# Mutating a minibinder against a mycobacterial cyclase

Let us start with a tryptophan. Its broad indole ring sits on a helix of our target, a cyclase from Mycobacteriaceae, and that helix forms the site together with neighbouring strands and loops. Our binder is a helical miniprotein of 93 residues. However plausible they seem, all structures and binding effects here are computed, not measured.

Here is the target: MRVERRNVINADRDAVWKIVSDPDGYPSFMTNLERWESANDQPPGVGARYFVHWKVGSVPVGGLMEIVEFDDLRDLAWVGITGVTMRGRIRLRDGKDGRTKVIFRLSYQAPGGLWGYIADRVAVRQVSRIATDTLKRLKKLSEPAASRNH

And here is the starting binder: SNKIYQLFKSDPELGGFAFVNAYQIVDAENGGKGPTKKQLKDILKEAKPAMKELVEIFLEDNPDLEEKAKAALKTYSAAVEELEEEEDEDDDD

Computed backbone of the complex, before any changes:
Amino acid sequence: MRVERRNVINADRDAVWKIVSDPDGYPSFMTNLERWESANDQPPGVGARYFVHWKVGSVPVGGLMEIVEFDDLRDLAWVGITGVTMRGRIRLRDGKDGRTKVIFRLSYQAPGGLWGYIADRVAVRQVSRIATDTLKRLKKLSEPAASRNH
Amino acid sequence: SNKIYQLFKSDPELGGFAFVNAYQIVDAENGGKGPTKKQLKDILKEAKPAMKELVEIFLEDNPDLEEKAKAALKTYSAAVEELEEEEDEDDDD
């Protein structure tokens, strides 16, 4: 299962990246994220690990995650090290007029069988909501209250 | 070491994946040493509403499979009861 959502933020990539590149701040904008705490005392970057606890609907999702991409102003990605196979990726690209395009992708592989089928249906709906709401919150955090385009 | 965890991890047809997911979150936080008995009770509390939600969605799409859904819930509930009995066993007298 894979969900991708996009948004345009009325801020440059430096402003958006400042928030995206700080995983300690993820609970402030990632919807239904209950815990994201450093697991290995490494600064943000490839190899940094985190204990993560999300709710996808009522279903707990998480475990030990590791940053696997950290390309300044462009790409940040993590993968699950333990538990359910999970991946997340945030990409920043230039939009028109100094704005930033943000592409947020979440994927996971559910168990097989009858209950795996049910879990995939729940995941598609709830992960889509999480991704949309997360991008809305990221937009609000990245845009100053006085920053308006007329 | 947890027999219920291993059962649900090896056989997803038993419908225990919400328990497995919650178990793995706590296991990672404990450095791979597994949950404590108190944490197992918290895991059961977290997983139960997830199972109810999944059954409701399953029956919306598959109303003709109600008996199969009930059987899966019964299997999950039996496994949970077995786990609670193991945690509450007291060897005193």
């Amino acid at each position: 299962m894979r969900v991708e959502r996009r948004n345009v933020i009325n801020a440059d990539r430096d402003a958006v990246w400042k928030i995206v590149s700080d995983p300690d701040g993820y609970p402030s904008f990632m919807t239904n994220l209950e815990r994201w705490e450093s697991a290995n005392d490494q600064p943000p970057g490839v190899g940094a690990r985190y204990f993560v606890h999300w709710k996808v609907g009522s279903v707990p999702v998480g475990g030990l995650m590791e940053i696997v991409e950290f390309d300044d102003l462009r790409d940040l990605a993590w993968v699950g090290i333990t538990g359910v196979t999970m991946r997340g990726r945030i990409r920043l690209r230039d939009g028109k007029d100094g704005r930033t395009k943000v592409i947020f992708r979440l994927s996971y592989q559910a168990p097989g069988g009858l209950w795996g089928y049910i879990a995939d249906r729940v995941a598609v709906r709830q992960v889509s909501r999480i991704a949309t709401d997360t991008l809305k919150r990221l937009k609000k955090l990245s845009e100053p209250a006085a920053s308006r385009n007329h | 070491s947890n027999k219920i965890y291993q059962l649900f991890k090896s056989d997803p047809e038993l419908g225990g994946f919400a328990f497995v997911n919650a178990y793995q979150i706590v296991d990672a936080e404990n450095g791979g040493k597994g949950p404590t008995k108190k944490q197992l009770k918290d895991i059961l509390k977290e997983a139960k509403p997830a199972m109810k939600e999944l059954v409701e969605i399953f029956l919306e799409d598959n109303p003709d499979l109600e008996e199969k859904a009930k059987a899966a819930l019964k299997t999950y509930s039996a496994a949970v009861e077995e786990l609670e009995e193991e945690e509450d066993e007291d060897d005193d007298d």

At the outset, the binder's second helix lies across the target strands around Pro60, while its third and fourth helices meet the target helix bearing our tryptophan, Trp115. Every mutation is in the binder, and each variant is built from the running best and compared with it.

1. Predicted binding after Ala72Glu is about the same. Ala72, in the binder's fourth helix, rests against target Trp115, whereas glutamate finds no lasting partner. That small contact seems dispensable, and we keep the starting design.

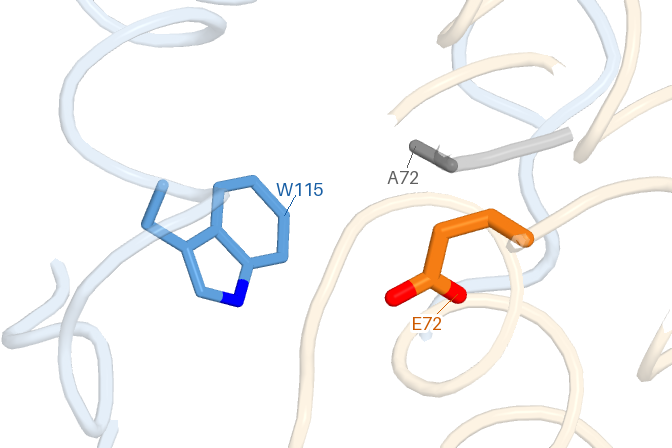
Ala72Glu beside target Trp115, with the old side chain gray, the new one orange and the target blue. These views use one predicted model apiece and draw its polar contacts as dashes; some don't hold up in repeat predictions, and the text doesn't count them.

2. Applied to the running best, Phe17Tyr is computed to be roughly neutral. In the second helix, phenylalanine touches target Pro111, Trp115 and Ala119. Tyrosine gains a hydrogen bond to target Tyr108 but loses the tryptophan, perhaps an even trade. Phenylalanine stays.

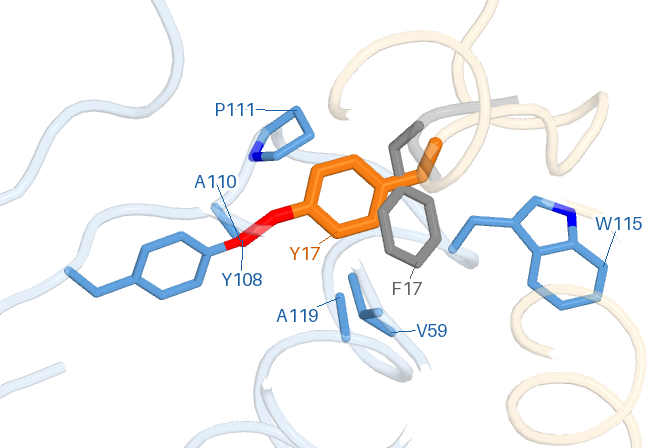
Phe17Tyr among target Tyr108, Pro111, Trp115 and Ala119.

3. Against the target, the Ala22Met + Ala72Phe form is predicted to perform worse than the running best. The alanines sit against target Pro60 and Trp115 respectively, and the variant cannot be placed reliably. Crowding is plausible, though we cannot say at which position.

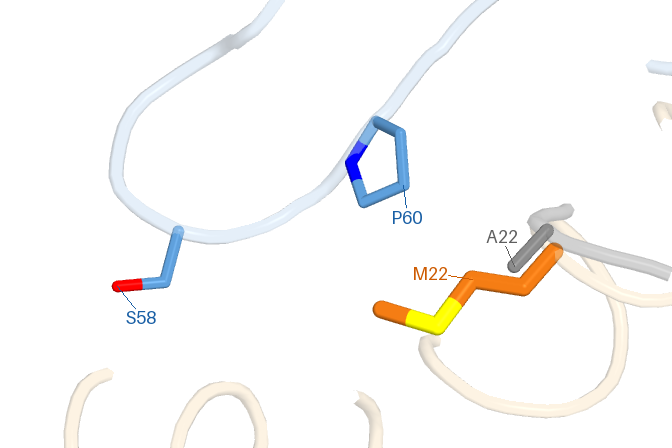
Ala22Met beside target Ser58 and Pro60.

4. In the calculations, Ala50His appears to compromise binding severely. This third-helix alanine fits against target Ser58 and Val59, where a loop becomes a strand. With histidine, no dependable complex emerges, suggesting that a space suited to a methyl group cannot take a polar ring.

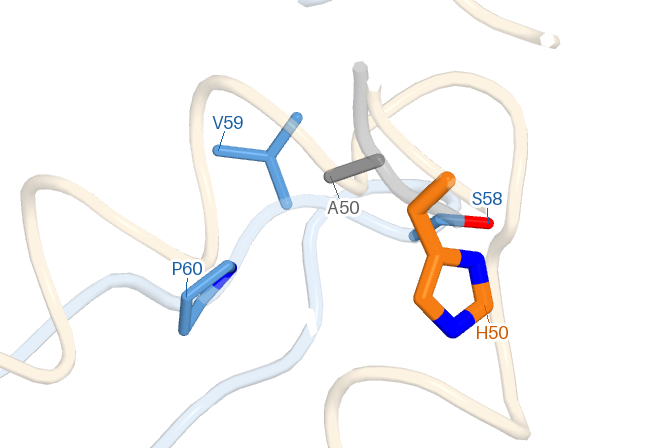
Ala50His laid onto the earlier design's pose, with target Ser58, Val59 and Pro60.

5. With Ala18Leu + Asn62Ile, this binder is expected to grip the target less well. Its second-helix Ala18 only grazes target Pro60, as its loop residue Asn62 does target Tyr117. Larger nonpolar side chains could in principle fill such gaps, but the variant's placement is uncertain, so contacts cannot explain the loss.

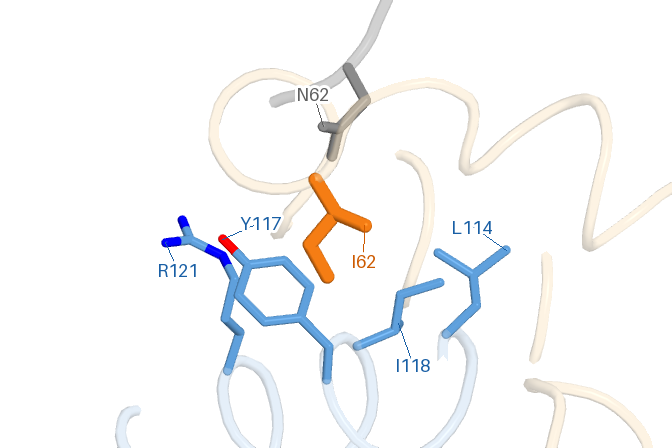
Asn62Ile laid onto the earlier design's pose, near target Leu114, Tyr117, Ile118 and Arg121.

6. Variant Ile25Asp + Leu54Ile shows a large loss in predicted affinity. The binder's Ile25 covers target His53, Pro60, Val61 and Gly62 on the strands, and its Leu54 touches target Val59 and Val122. The variant has no trustworthy bound arrangement. Burying aspartate's charge would probably be costly, but the altered branching at position 54 may matter too.

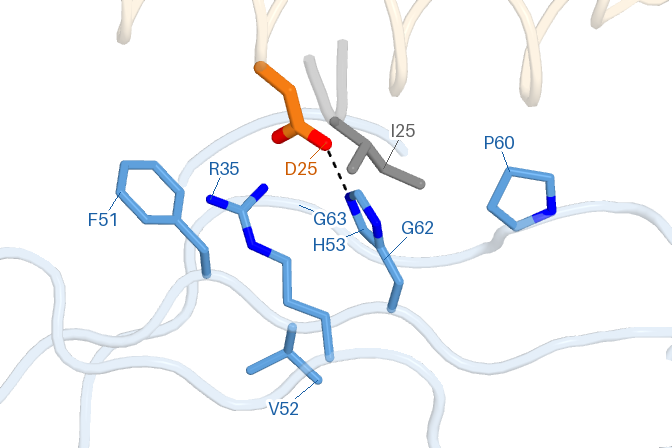
Ile25Asp with target Phe51, His53, Pro60 and Gly62.

7. Modelled binding after Pro12Val + Gln24Asp is essentially unchanged. The binder's loop proline skims target Gly112 and Trp115, and valine skims only the latter. In the second helix, the shorter aspartate loosens glutamine's contact with target Gly83. Both positions look peripheral, and we still hold the starting design.

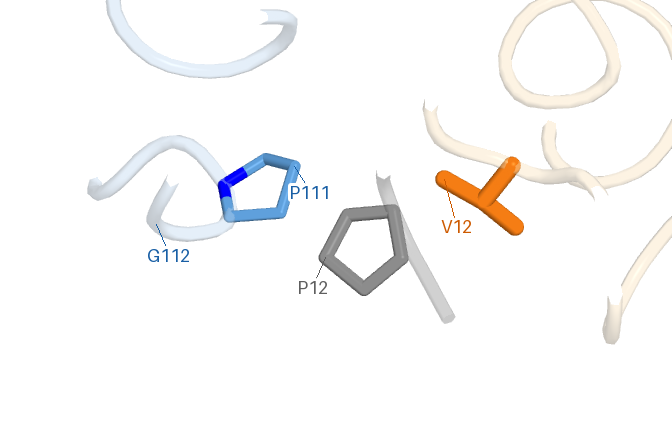
Pro12Val near target Pro111 and Gly112.

8. Applied to the running best, Glu46Lys + Glu60Asp strongly favors predicted binding. In the third helix, Glu46 has a salt bridge to target Lys55, a hydrogen bond to target His53 and contact with target Pro60, but it also lies near the target's negative Glu34. Lysine keeps none of these partners, and Asp60 gives up a faint contact with target Arg125. The binder's Phe17 and Ala28 also lose a contact each. So new contacts cannot explain the gain; relief of charge repulsion might, though neither mutation is tested alone. We carry both forward.

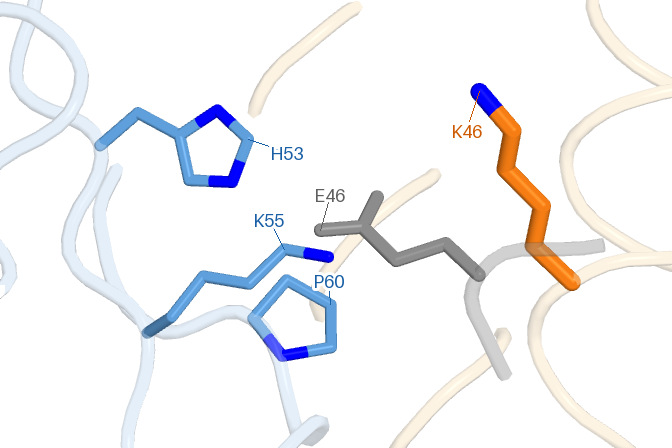
Glu46Lys with target His53, Lys55 and Pro60.

9. The Gln24Glu + Lys70Glu form is predicted to perform on a par with the running best. Glutamate at 24 meets target Gly83 as glutamine does, and position 70, in the fourth helix, has no stable partner either way. The binder's Leu54 picks up target Ala119 without evident benefit, and we keep neither mutation.

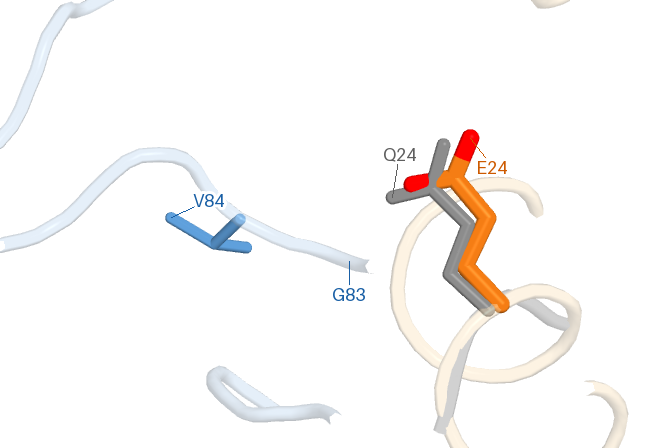
Gln24Glu beside target Gly83 and Val84.

10. As modelled, Ala22Ile + Phe58Ile appears to compromise binding badly. The binder's Ala22 adjoins target Pro60, while its third-helix Phe58 spreads over target Tyr117, Ile118, Arg121 and Val122. No convincing complex results. Extra bulk at 22 would fit with variant 3, but losing the broad aromatic surface could equally be responsible.

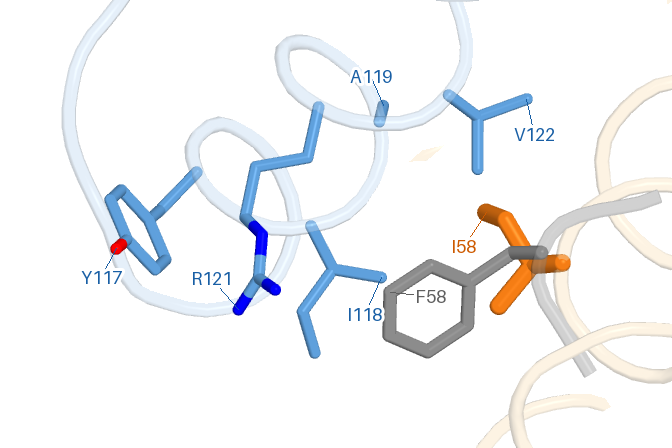
Phe58Ile with target Tyr117, Ile118, Arg121 and Val122.

11. With Leu65Tyr, this binder is predicted to grip the target better. From the fourth helix, leucine hardly reaches target Tyr117, whereas tyrosine settles against both that residue and target Leu114. Here one mutation earns the credit, probably because its longer, flatter side chain covers more of the target helix. We keep it.

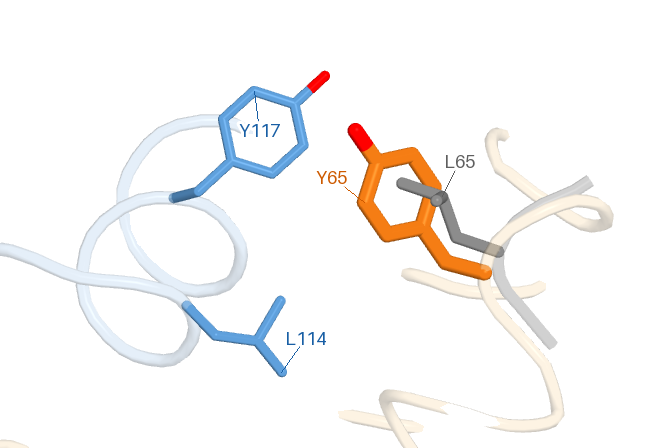
Leu65Tyr beside target Leu114 and Tyr117.

12. Variant Leu14Gly + Asp60Glu brings a gain in computed affinity. The restored glutamate, one carbon longer than aspartate, now forms a salt bridge with target Arg125. Loop position 14 only brushes target Trp115 before and after, but the binder's Glu13 gains target Gly112 and Gly113, and its Phe17 regains target Pro111. Glycine may let the loop settle closer. Either mutation could be helping, and both go forward.

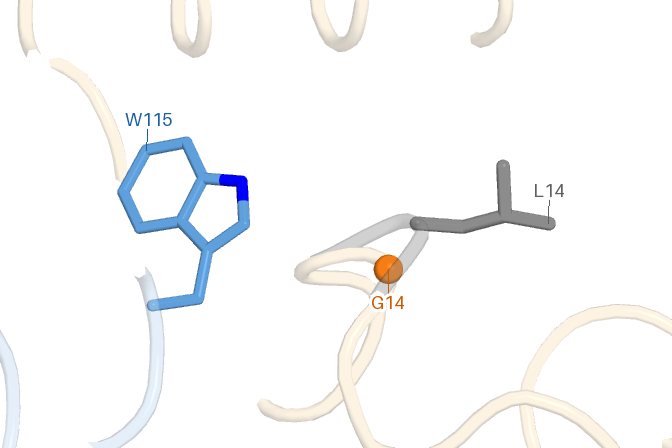
Leu14Gly near target Trp115.

13. Predicted binding after Phe58Pro is far weaker. The ring lies on target Tyr117, Ile118 and Arg121, and proline holds none of them. Proline also lacks the backbone hydrogen a helix needs, and distortion may explain why the binder's Glu53 loses its hydrogen bond to the target Ser58 backbone and its Asp61 loses a salt bridge to target Arg125.

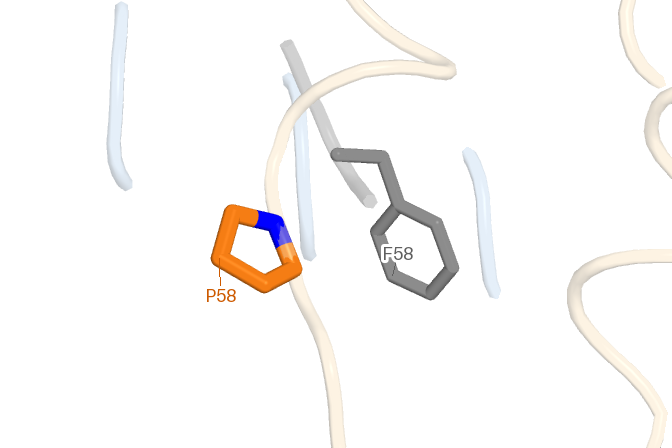
Phe58Pro, with the old binder laid onto the new pose.

14. Applied to the running best, Leu54His disfavors modelled binding. This third-helix leucine nestles among target Trp115, Ile118, Ala119 and Val122. Histidine keeps only Val122 of these and meets target Val56 and Val59 instead. A polar ring seems poorly suited to that greasy patch, so leucine stays.

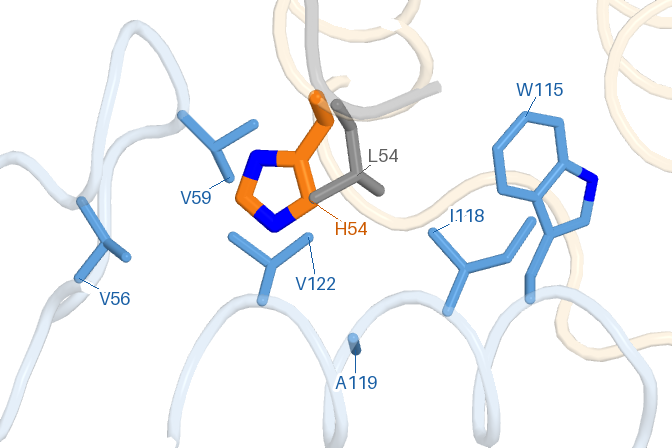
Leu54His among target Val56, Val59, Trp115, Ile118, Ala119 and Val122.

15. Against the target, the Ala72Ser + Leu73Gly form is expected to perform far worse than the running best. Both original residues lean on target Trp115, and the variant finds no reliable placement. Since position 72 tolerates glutamate in variant 1, suspicion falls on the glycine, which removes a nonpolar side chain and may loosen the fourth helix.

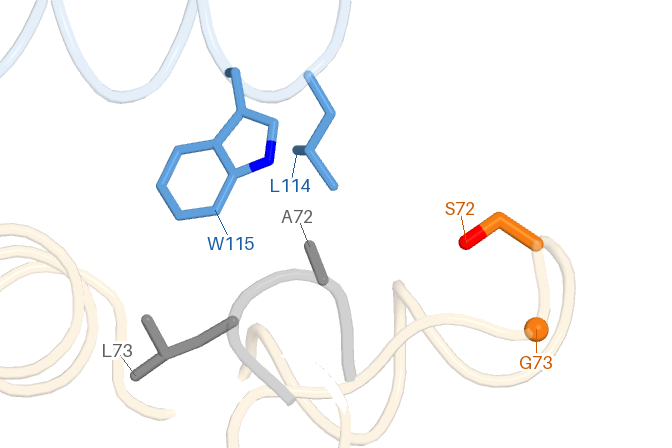
Ala72Ser + Leu73Gly laid onto the earlier design's pose, with target Leu114 and Trp115.

16. In the prediction, Gly15Ala + Leu54Ile appears to compromise binding heavily. Loop position 15 stays in glancing contact with target Trp115, while the binder's Glu13 trades its glycine contacts for hydrogen bonds to the target backbone. Isoleucine touches target Val59 and Val122 but, like histidine, loses target Trp115, Ile118 and Ala119. Shape may therefore matter as much as greasiness here, though the loop mutation could share the blame.

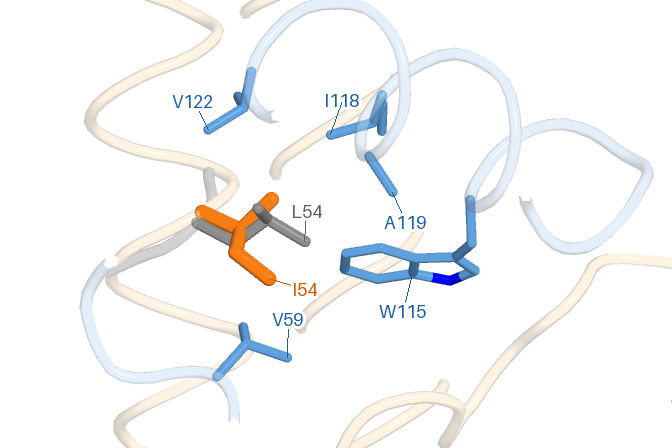
Leu54Ile among target Val59, Trp115, Ile118, Ala119 and Val122.

17. With Glu53His + Tyr76Leu, the binder's predicted grip is worse. In the third helix, histidine preserves glutamate's hydrogen bonds to target Ser58 and adds packing there and on target Gly57. Leucine meets target Trp115 more fully than tyrosine does, and the binder's Glu13 shifts as in variant 16. These contacts do not readily explain the loss, and we keep neither mutation.

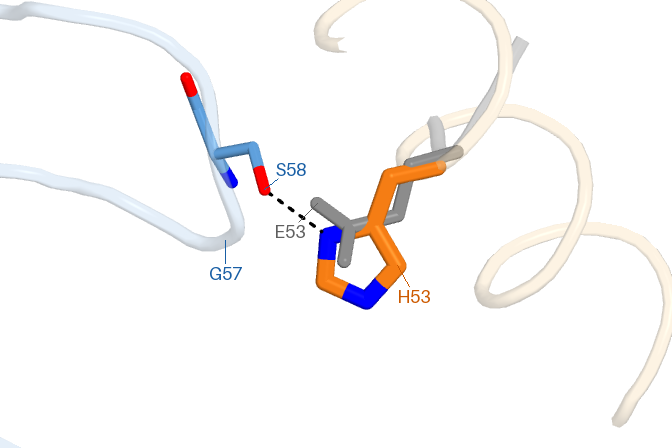
Glu53His beside target Gly57 and Ser58.

Our best design, then, is variant 12, which is predicted to bind far better than the start. It carries Leu14Gly + Glu46Lys + Leu65Tyr, with position 60 back at its original glutamate.

Here is its sequence: SNKIYQLFKSDPEGGGFAFVNAYQIVDAENGGKGPTKKQLKDILKKAKPAMKELVEIFLEDNPDYEEKAKAALKTYSAAVEELEEEEDEDDDD

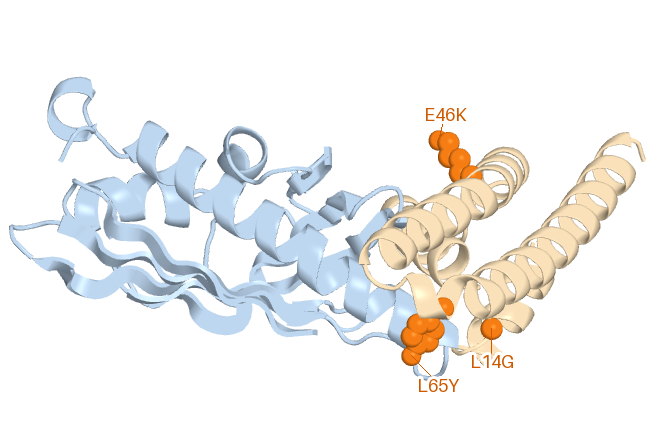
The whole final complex, with the target pale blue, the binder pale orange and the side chains that differ from the start as orange spheres.

So what does this target want? The predictions favor a nonpolar cradle for its Trp115, built from binder Phe17, Met51, Leu54, Val55 and Leu73. Against that same target helix, they favor leucine at binder position 54 and aromatic rings at 58 and 65, with acidic side chains at 60 and 61 facing target Arg125. Across the strands, the favored binder sets Ile25 over target Pro60, hydrogen bonds Asn21 to that proline's backbone, and pairs Glu29 with target Arg35. It also has lysine at 46 and glycine at 14, although each arrives with a second mutation.

The predictions argue against bulk at binder position 50, and less certainly at 22. They also discourage histidine at 54 and proline at 58 and, from paired mutations only, a negative charge at 25, isoleucine at 54 and glycine at 73.